# Tuning a minibinder against a clostridial tautomerase

The target is a tautomerase enzyme from Clostridia, and the sequence used here may represent one domain of it. The binding site combines loop segments with neighbouring helices, offering a mixture of charged, polar and nonpolar side chains.

Target sequence: MPCINIRLRREGVQLDIKGFAHKLAQQMDIEVERINIIVDYYDETDAFMGSNADQLIIILWISERNEKQFIKNLVKSTADLAKKYFHKEGRSTAVMCNLIKEGHLFISNQIKKEE

The starting design is a 94-residue minibinder that meets this site mainly through its third and fourth helices and the loop between them.

Starting sequence: SNRPFSDAEMKEALDILIKGVTVEVVDRFMEEVKKKDVSKTDYNIIRRVAGSIRAAVEDGEKESLEVTLKGFAIWLREKGLNAVLREFVALANQ

Predicted structure:
Amino acid sequence: MPCINIRLRREGVQLDIKGFAHKLAQQMDIEVERINIIVDYYDETDAFMGSNADQLIIILWISERNEKQFIKNLVKSTADLAKKYFHKEGRSTAVMCNLIKEGHLFISNQIKKEE
Amino acid sequence: SNRPFSDAEMKEALDILIKGVTVEVVDRFMEEVKKKDVSKTDYNIIRRVAGSIRAAVEDGEKESLEVTLKGFAIWLREKGLNAVLREFVALANQ
Repeated sequence: MPCINIRLRREGVQLDIKGFAHKLAQQMDIEVERINIIVDYYDETDAFMGSNADQLIIILWISERNEKQFIKNLVKSTADLAKKYFHKEGRSTAVMCNLIKEGHLFISNQIKKEE
Repeated sequence: SNRPFSDAEMKEALDILIKGVTVEVVDRFMEEVKKKDVSKTDYNIIRRVAGSIRAAVEDGEKESLEVTLKGFAIWLREKGLNAVLREFVALANQ
């Protein structure tokens, strides 16, 4: 279950977060219900980005039990799609992936509903 | 005119944009925006979103295009850039 936190400067443009999630799921060949996305907006006065004022910062959590190539593809697909869906083409993008060790993840069974 | 769009006018405007926006319309729109007295901050947002619209048109991404056009139109009204939105609609309606 990928968990994705997207940090964006608040500009007031409504974003197609659902469209982003669906396209990511399609590219990764997983069910969209396995994806969790939260956009955390920051105001200009709450952040310092050096020379990258419009930088897109993405923090990703995923279980270490996933295949290494799948994790790499997820990182790349997330970065590429987020630039498009959040109107940050040509901006610096950082994706930081945190691997969750076996035994360090609890998920309720409500996500185990059939297909 | 920079008169605010009503909700009814916004619905009509969005229909026109969805049906009429092309790569040429976006390019002409950006040329007209350069002539307007728009803050640097607003101009940069307009340019980035217009770029996303242009790409969605080129790629045939209909759902992404519609959602992006709606978000952009609402944002223009909220920022008091109703004259900019009117220009975009006029270009798409040719």

All structures and outcomes here are computed, and none has been checked by experiment. Each variant carries one edit to the template, meaning the best design so far, and is compared with it.

## 1. Val67→Phe

Upon Val67→Phe, the complex is predicted to form more readily. In helix 4 of the binder, valine packs only against target Asp16, whereas phenylalanine lies along Gln14, Leu15 and Asp16. The broad ring probably covers loop surface that the shorter side chain leaves exposed. This variant becomes the template.

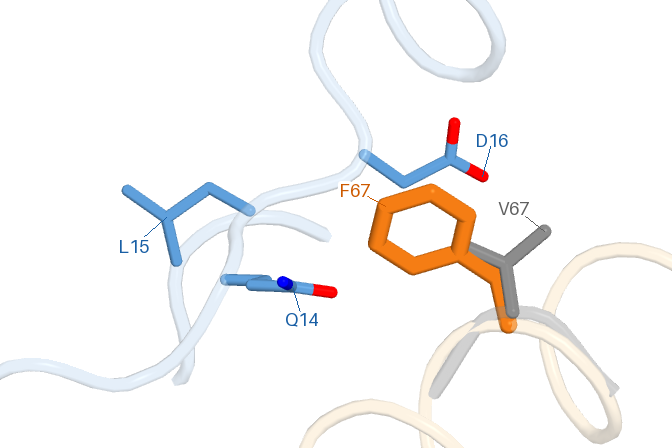
Val67→Phe beside target Gln14, Leu15 and Asp16, with the old side chain in gray, the new one in orange and target residues in blue. Dashes in these pictures mark polar contacts in a single prediction; some don't hold up in repeat predictions, and the text doesn't count them.

## 2. Thr41→Ser

In simulations, the Thr41→Ser variant is predicted to bind about as favorably as the template. Neither side chain at this helix 3 position makes lasting contact with the target, so removing a methyl group presumably matters little. The template keeps Thr41.

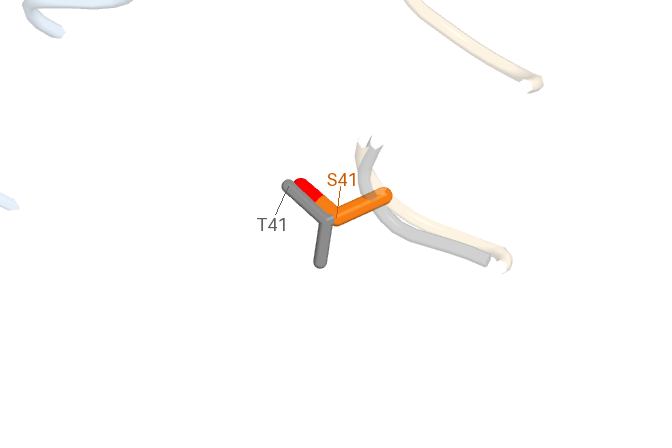
Thr41→Ser, with no target residue near enough to be drawn.

## 3. Arg48→Gly

Benchmarked against the template, the Arg48→Gly variant ranks higher for predicted binding. The arginine, in helix 3, forms a salt bridge with target Glu11, hydrogen-bonds to the His87 backbone and packs against His87 and Arg91. However, it also brings its positive charge close to target Arg9 and Lys88.

Glycine only grazes His87, but contacts appear elsewhere: binder Ser52 bonds to the His87 backbone, Ala55 packs against target Lys84, and Glu61 packs against target Lys23. Removing a bulky cation from positive surroundings may let the helix settle better, outweighing the lost salt bridge. Gly48 joins Phe67 in the template.

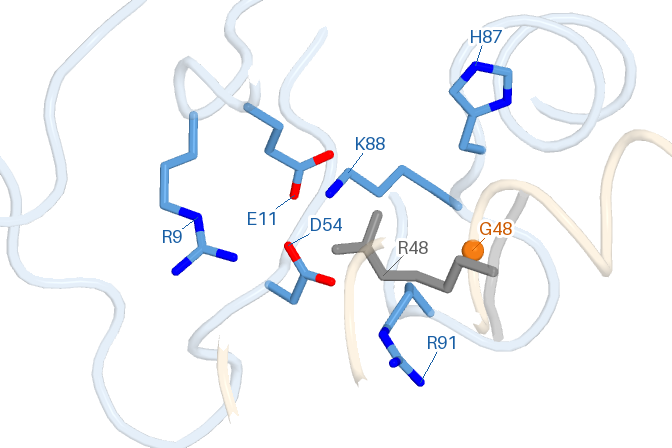
Arg48→Gly among target Arg9, Glu11, Asp54, His87, Lys88 and Arg91.

## 4. Gly71→Asn

For Gly71→Asn, the computed binding call is essentially unchanged. Glycine in helix 4 just brushes target Val13, while asparagine rests against Gln14. The new amide finds no hydrogen bond with the target, which may be why the added contact brings no clear benefit. Gly71 stays.

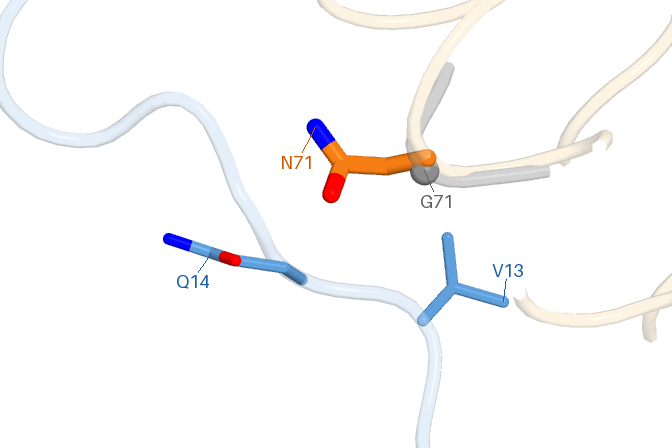
Gly71→Asn near target Val13 and Gln14.

## 5. Glu61→Asp

As a result of Glu61→Asp, predicted affinity is neither gained nor lost to any clear degree. From the binder's connecting loop, glutamate packs against target Lys23 and forms a salt bridge with it. The shorter aspartate keeps the bridge but trades the packing for a hydrogen bond to target Tyr85. Either acid seems to serve, and the template retains Glu61.

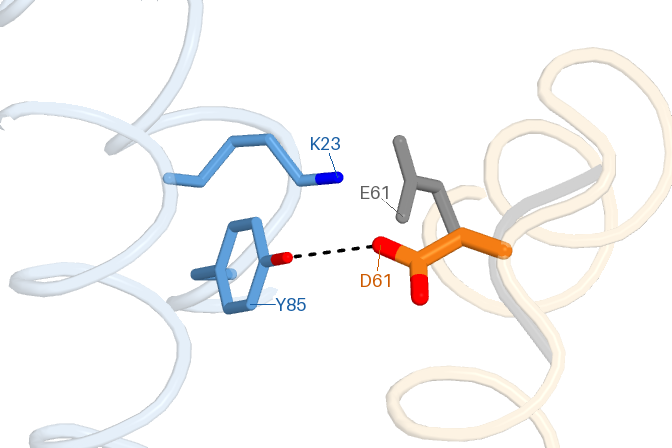
Glu61→Asp with target Lys23 and Tyr85.

## 6. Ala55→Glu

Following Ala55→Glu, modelled binding is reduced. Both residues pack against target Lys84 from helix 3, but glutamate also places a negative charge near target Glu89. Binder Ser52 loses its bond to the His87 backbone, and Glu61 stops packing against Lys23. Repulsion, added bulk or both could be displacing the helix. The edit is dropped.

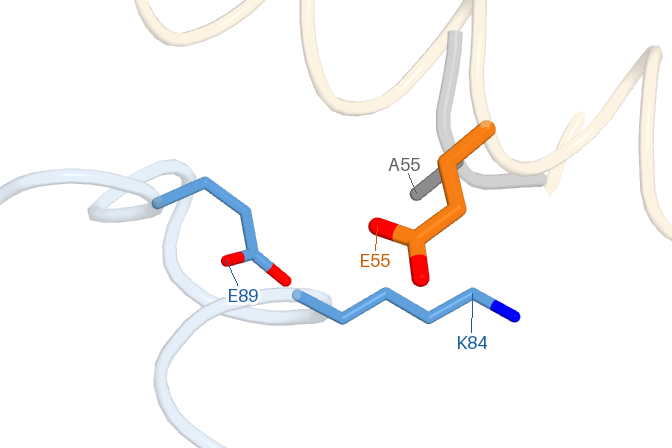
Ala55→Glu near target Lys84 and Glu89.

## 7. Ile45→Val

Upon Ile45→Val, the complex is expected to form about as readily. Both side chains pack against target Glu11 from helix 3. Valine has the same branching next to the backbone with one carbon fewer, which is apparently enough for this contact. Ile45 remains in the template.

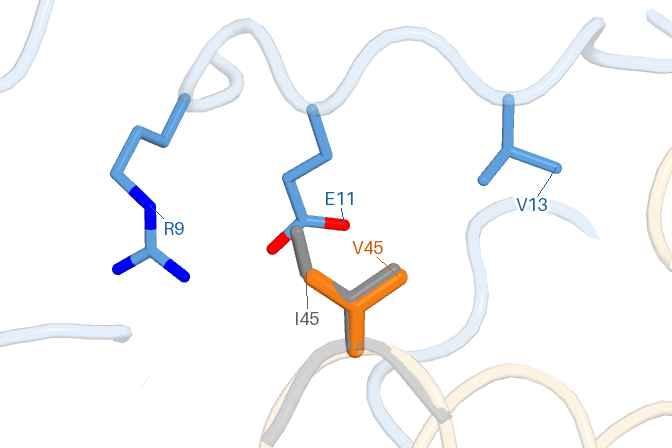
Ile45→Val beside target Arg9, Glu11 and Val13.

## 8. Val49→Asn

In simulations, the Val49→Asn variant is predicted to bind less favorably than the template. This helix 3 valine packs against target Val13 and His87. Asparagine keeps those contacts and adds a hydrogen bond to His87, while binder Glu61 loses its packing on Lys23. An amide gives up favorable bonds to water when it enters an interface, and the new bond probably fails to repay that cost beside nonpolar Val13. Val49 is kept.

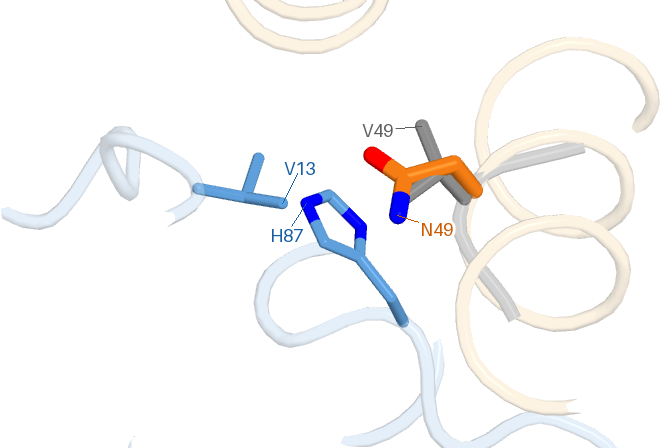
Val49→Asn with target Val13 and His87.

## 9. Ala55→Lys

Set against the template, the Ala55→Lys variant ranks lower for predicted binding. Lysine still packs against target Lys84, but the same contacts disappear as with glutamate: binder Ser52 to the His87 backbone, and the packing of Glu61 on Lys23. Since opposite charges do similar damage, size is the likelier common cause. Ala55 stays.

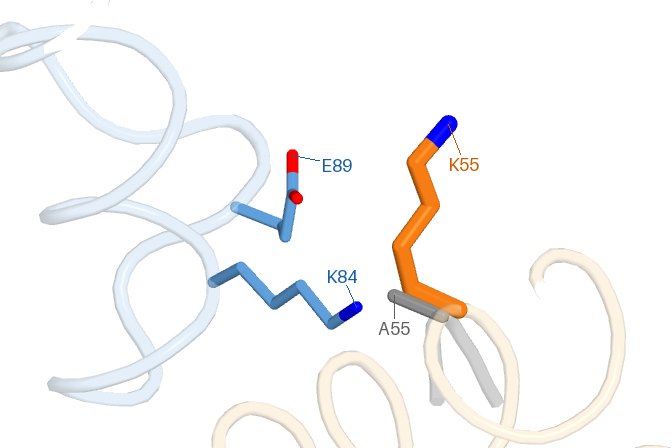
Ala55→Lys near target Lys84 and Glu89.

## 10. Glu61→Trp

With Glu61→Trp, the computed call is weakened binding. Tryptophan spreads from the loop across target Lys23, Leu81, Lys84 and Tyr85, and binder Ser64 gains hydrogen bonds to Asp16 and Tyr85. The salt bridge to Lys23, however, is gone. Because aspartate preserves both the bridge and the predicted binding, negative charge appears more valuable here than a larger contact surface. The template keeps Glu61.

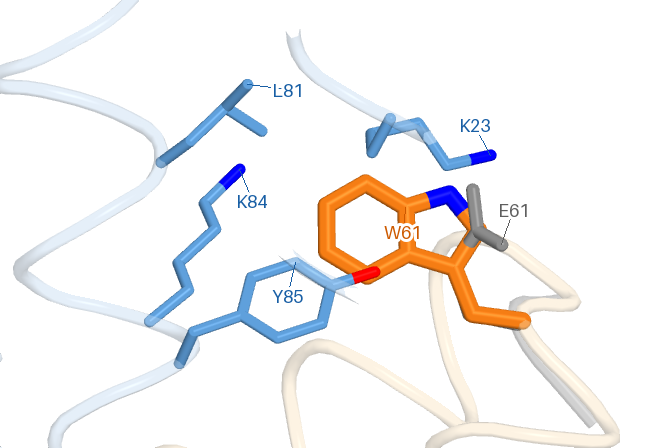
Glu61→Trp among target Lys23, Leu81, Lys84 and Tyr85.

## 11. Ile45→Leu

As a result of Ile45→Leu, predicted affinity falls. Leucine maintains the packing on target Glu11 and also reaches Val13, but binder Ser52 loses its bond to the His87 backbone. Leucine is the same size as isoleucine yet branches farther from the backbone. Given that valine is tolerated, this difference in shape may nudge helix 3 out of position. The edit is not carried forward.

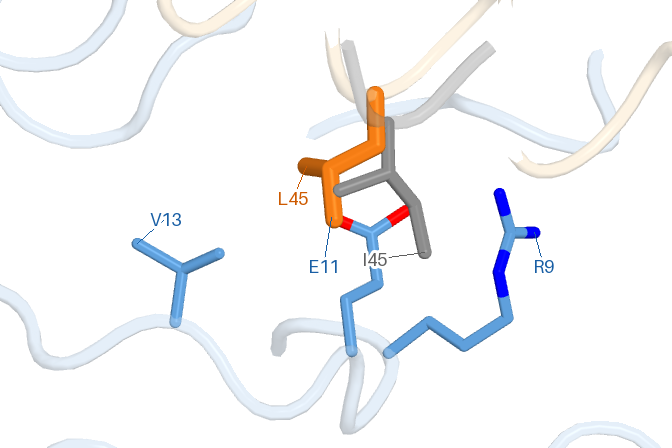
Ile45→Leu beside target Arg9, Glu11 and Val13.

## 12. Arg47→Ala

Following Arg47→Ala, modelled binding is largely unaltered. The helix 3 arginine sits near the like charge of target Arg91, whereas alanine makes only glancing contact with that residue. Removing the apparent repulsion brings no clear gain, perhaps because flexible, water-exposed arginines can avoid each other. Arg47 stays.

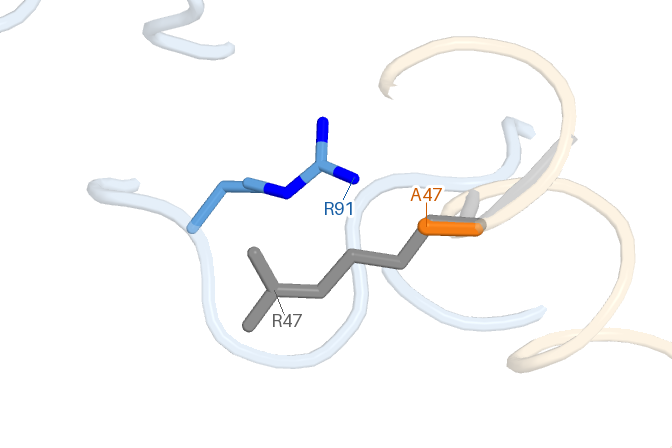
Arg47→Ala near target Arg91.

## 13. Ser52→Gly

Upon Ser52→Gly, the complex is predicted to form less readily. From helix 3, serine hydrogen-bonds to the backbone of target Lys84 and His87, and also bonds to and packs against the His87 side chain. Glycine lacks the hydroxyl and scarcely reaches either residue. The result suggests that this small polar side chain anchors the helix, and Ser52 is retained.

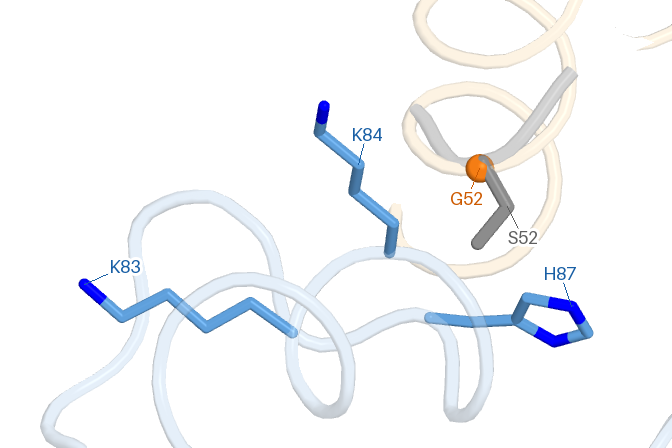
Ser52→Gly with target Lys83, Lys84 and His87.

## 14. Asp59→Lys

In simulations, the Asp59→Lys variant is expected to bind less favorably than the template. The helix 3 aspartate forms a salt bridge with target Lys84, and the edit replaces that attraction with neighbouring positive charges. Also lost are binder Ser52's bond to the His87 backbone and the packing of Ala55 on Lys84 and Glu61 on Lys23. The charge reversal seems to loosen this whole stretch of the interface. Asp59 stays.

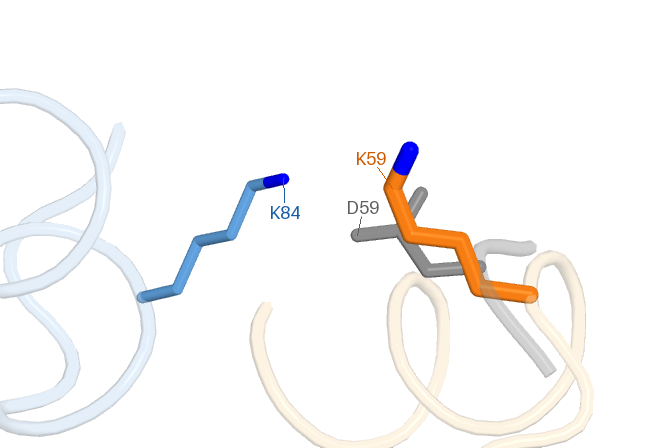
Asp59→Lys beside target Lys84.

## 15. Ser64→His

Compared with the template, the Ser64→His variant ranks higher for predicted binding. Serine in helix 4 packs only against target Tyr85. Histidine keeps that contact while also packing against Asp16 and hydrogen-bonding to it. Its ring plausibly has the reach and polarity to link these separate parts of the site. His64 enters the template alongside Gly48 and Phe67.

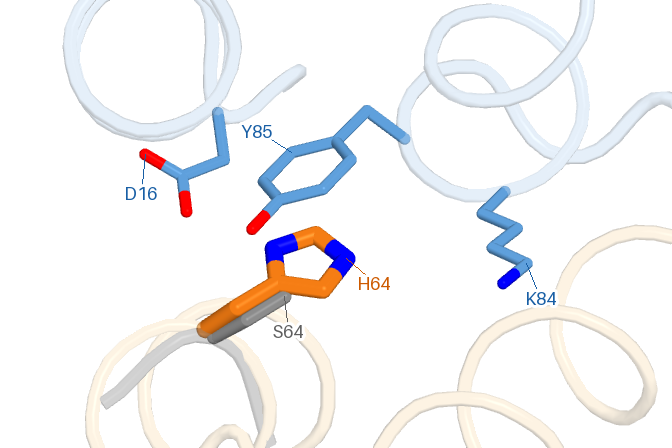
Ser64→His with target Asp16, Lys84 and Tyr85.

## 16. His64→Val

For His64→Val, the computed call is weaker binding than the template. Valine still packs against target Tyr85 but loses both the packing and the hydrogen bond with Asp16, and binder Glu61 no longer packs on Lys23. Serine and valine both touch only Tyr85 and both trail histidine, which supports the link to Asp16 as the source of its advantage. His64 is kept.

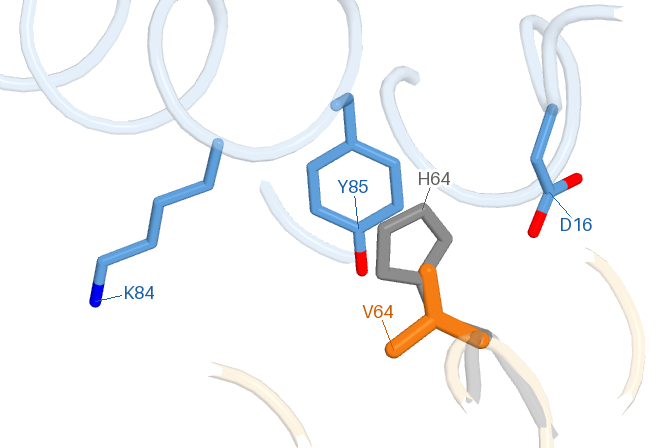
His64→Val with target Asp16, Lys84 and Tyr85.

## The resulting design

The best design overall is variant 15, carrying Arg48→Gly + Ser64→His + Val67→Phe. It ranks far above the starting design for predicted binding, and its interface is modelled with confidence.

Final sequence: SNRPFSDAEMKEALDILIKGVTVEVVDRFMEEVKKKDVSKTDYNIIRGVAGSIRAAVEDGEKEHLEFTLKGFAIWLREKGLNAVLREFVALANQ

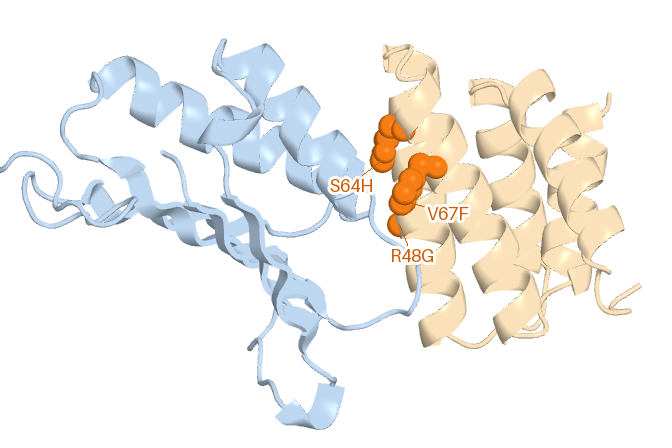
The whole final complex, with the target in pale blue, the binder in pale orange and side chains that differ from the start as orange spheres.

## What this target wants from a binder

Along helix 3, the predictions favor compact side chains: isoleucine or valine at 45 against target Glu11, nonpolar valine at 49 against Val13 and His87, serine at 52 bonding to Lys84 and His87, and alanine at 55. Glycine is preferred to arginine at 48. They also favor acids facing the target's lysines, with aspartate at 59 for Lys84 and glutamate or aspartate at 61 for Lys23.

On helix 4, the predictions favor rings: histidine at 64 linking target Asp16 and Tyr85, and phenylalanine at 67 covering Gln14 to Asp16. Binder Trp75 packs on target Gly12 and Val13 and bonds to the Glu11 backbone, although no variant tests its contribution. Binder positions 41, 47 and 71 tolerate the edits tried.

The models argue against long charged side chains at 55, leucine at 45, asparagine at 49, glycine at 52, valine at 64 and giving up the acid at 59 or 61. Extra contacts alone do not ensure better predicted binding, especially when they come at the cost of a salt bridge to the target's lysines or the hydrogen bond from Ser52 to the His87 backbone.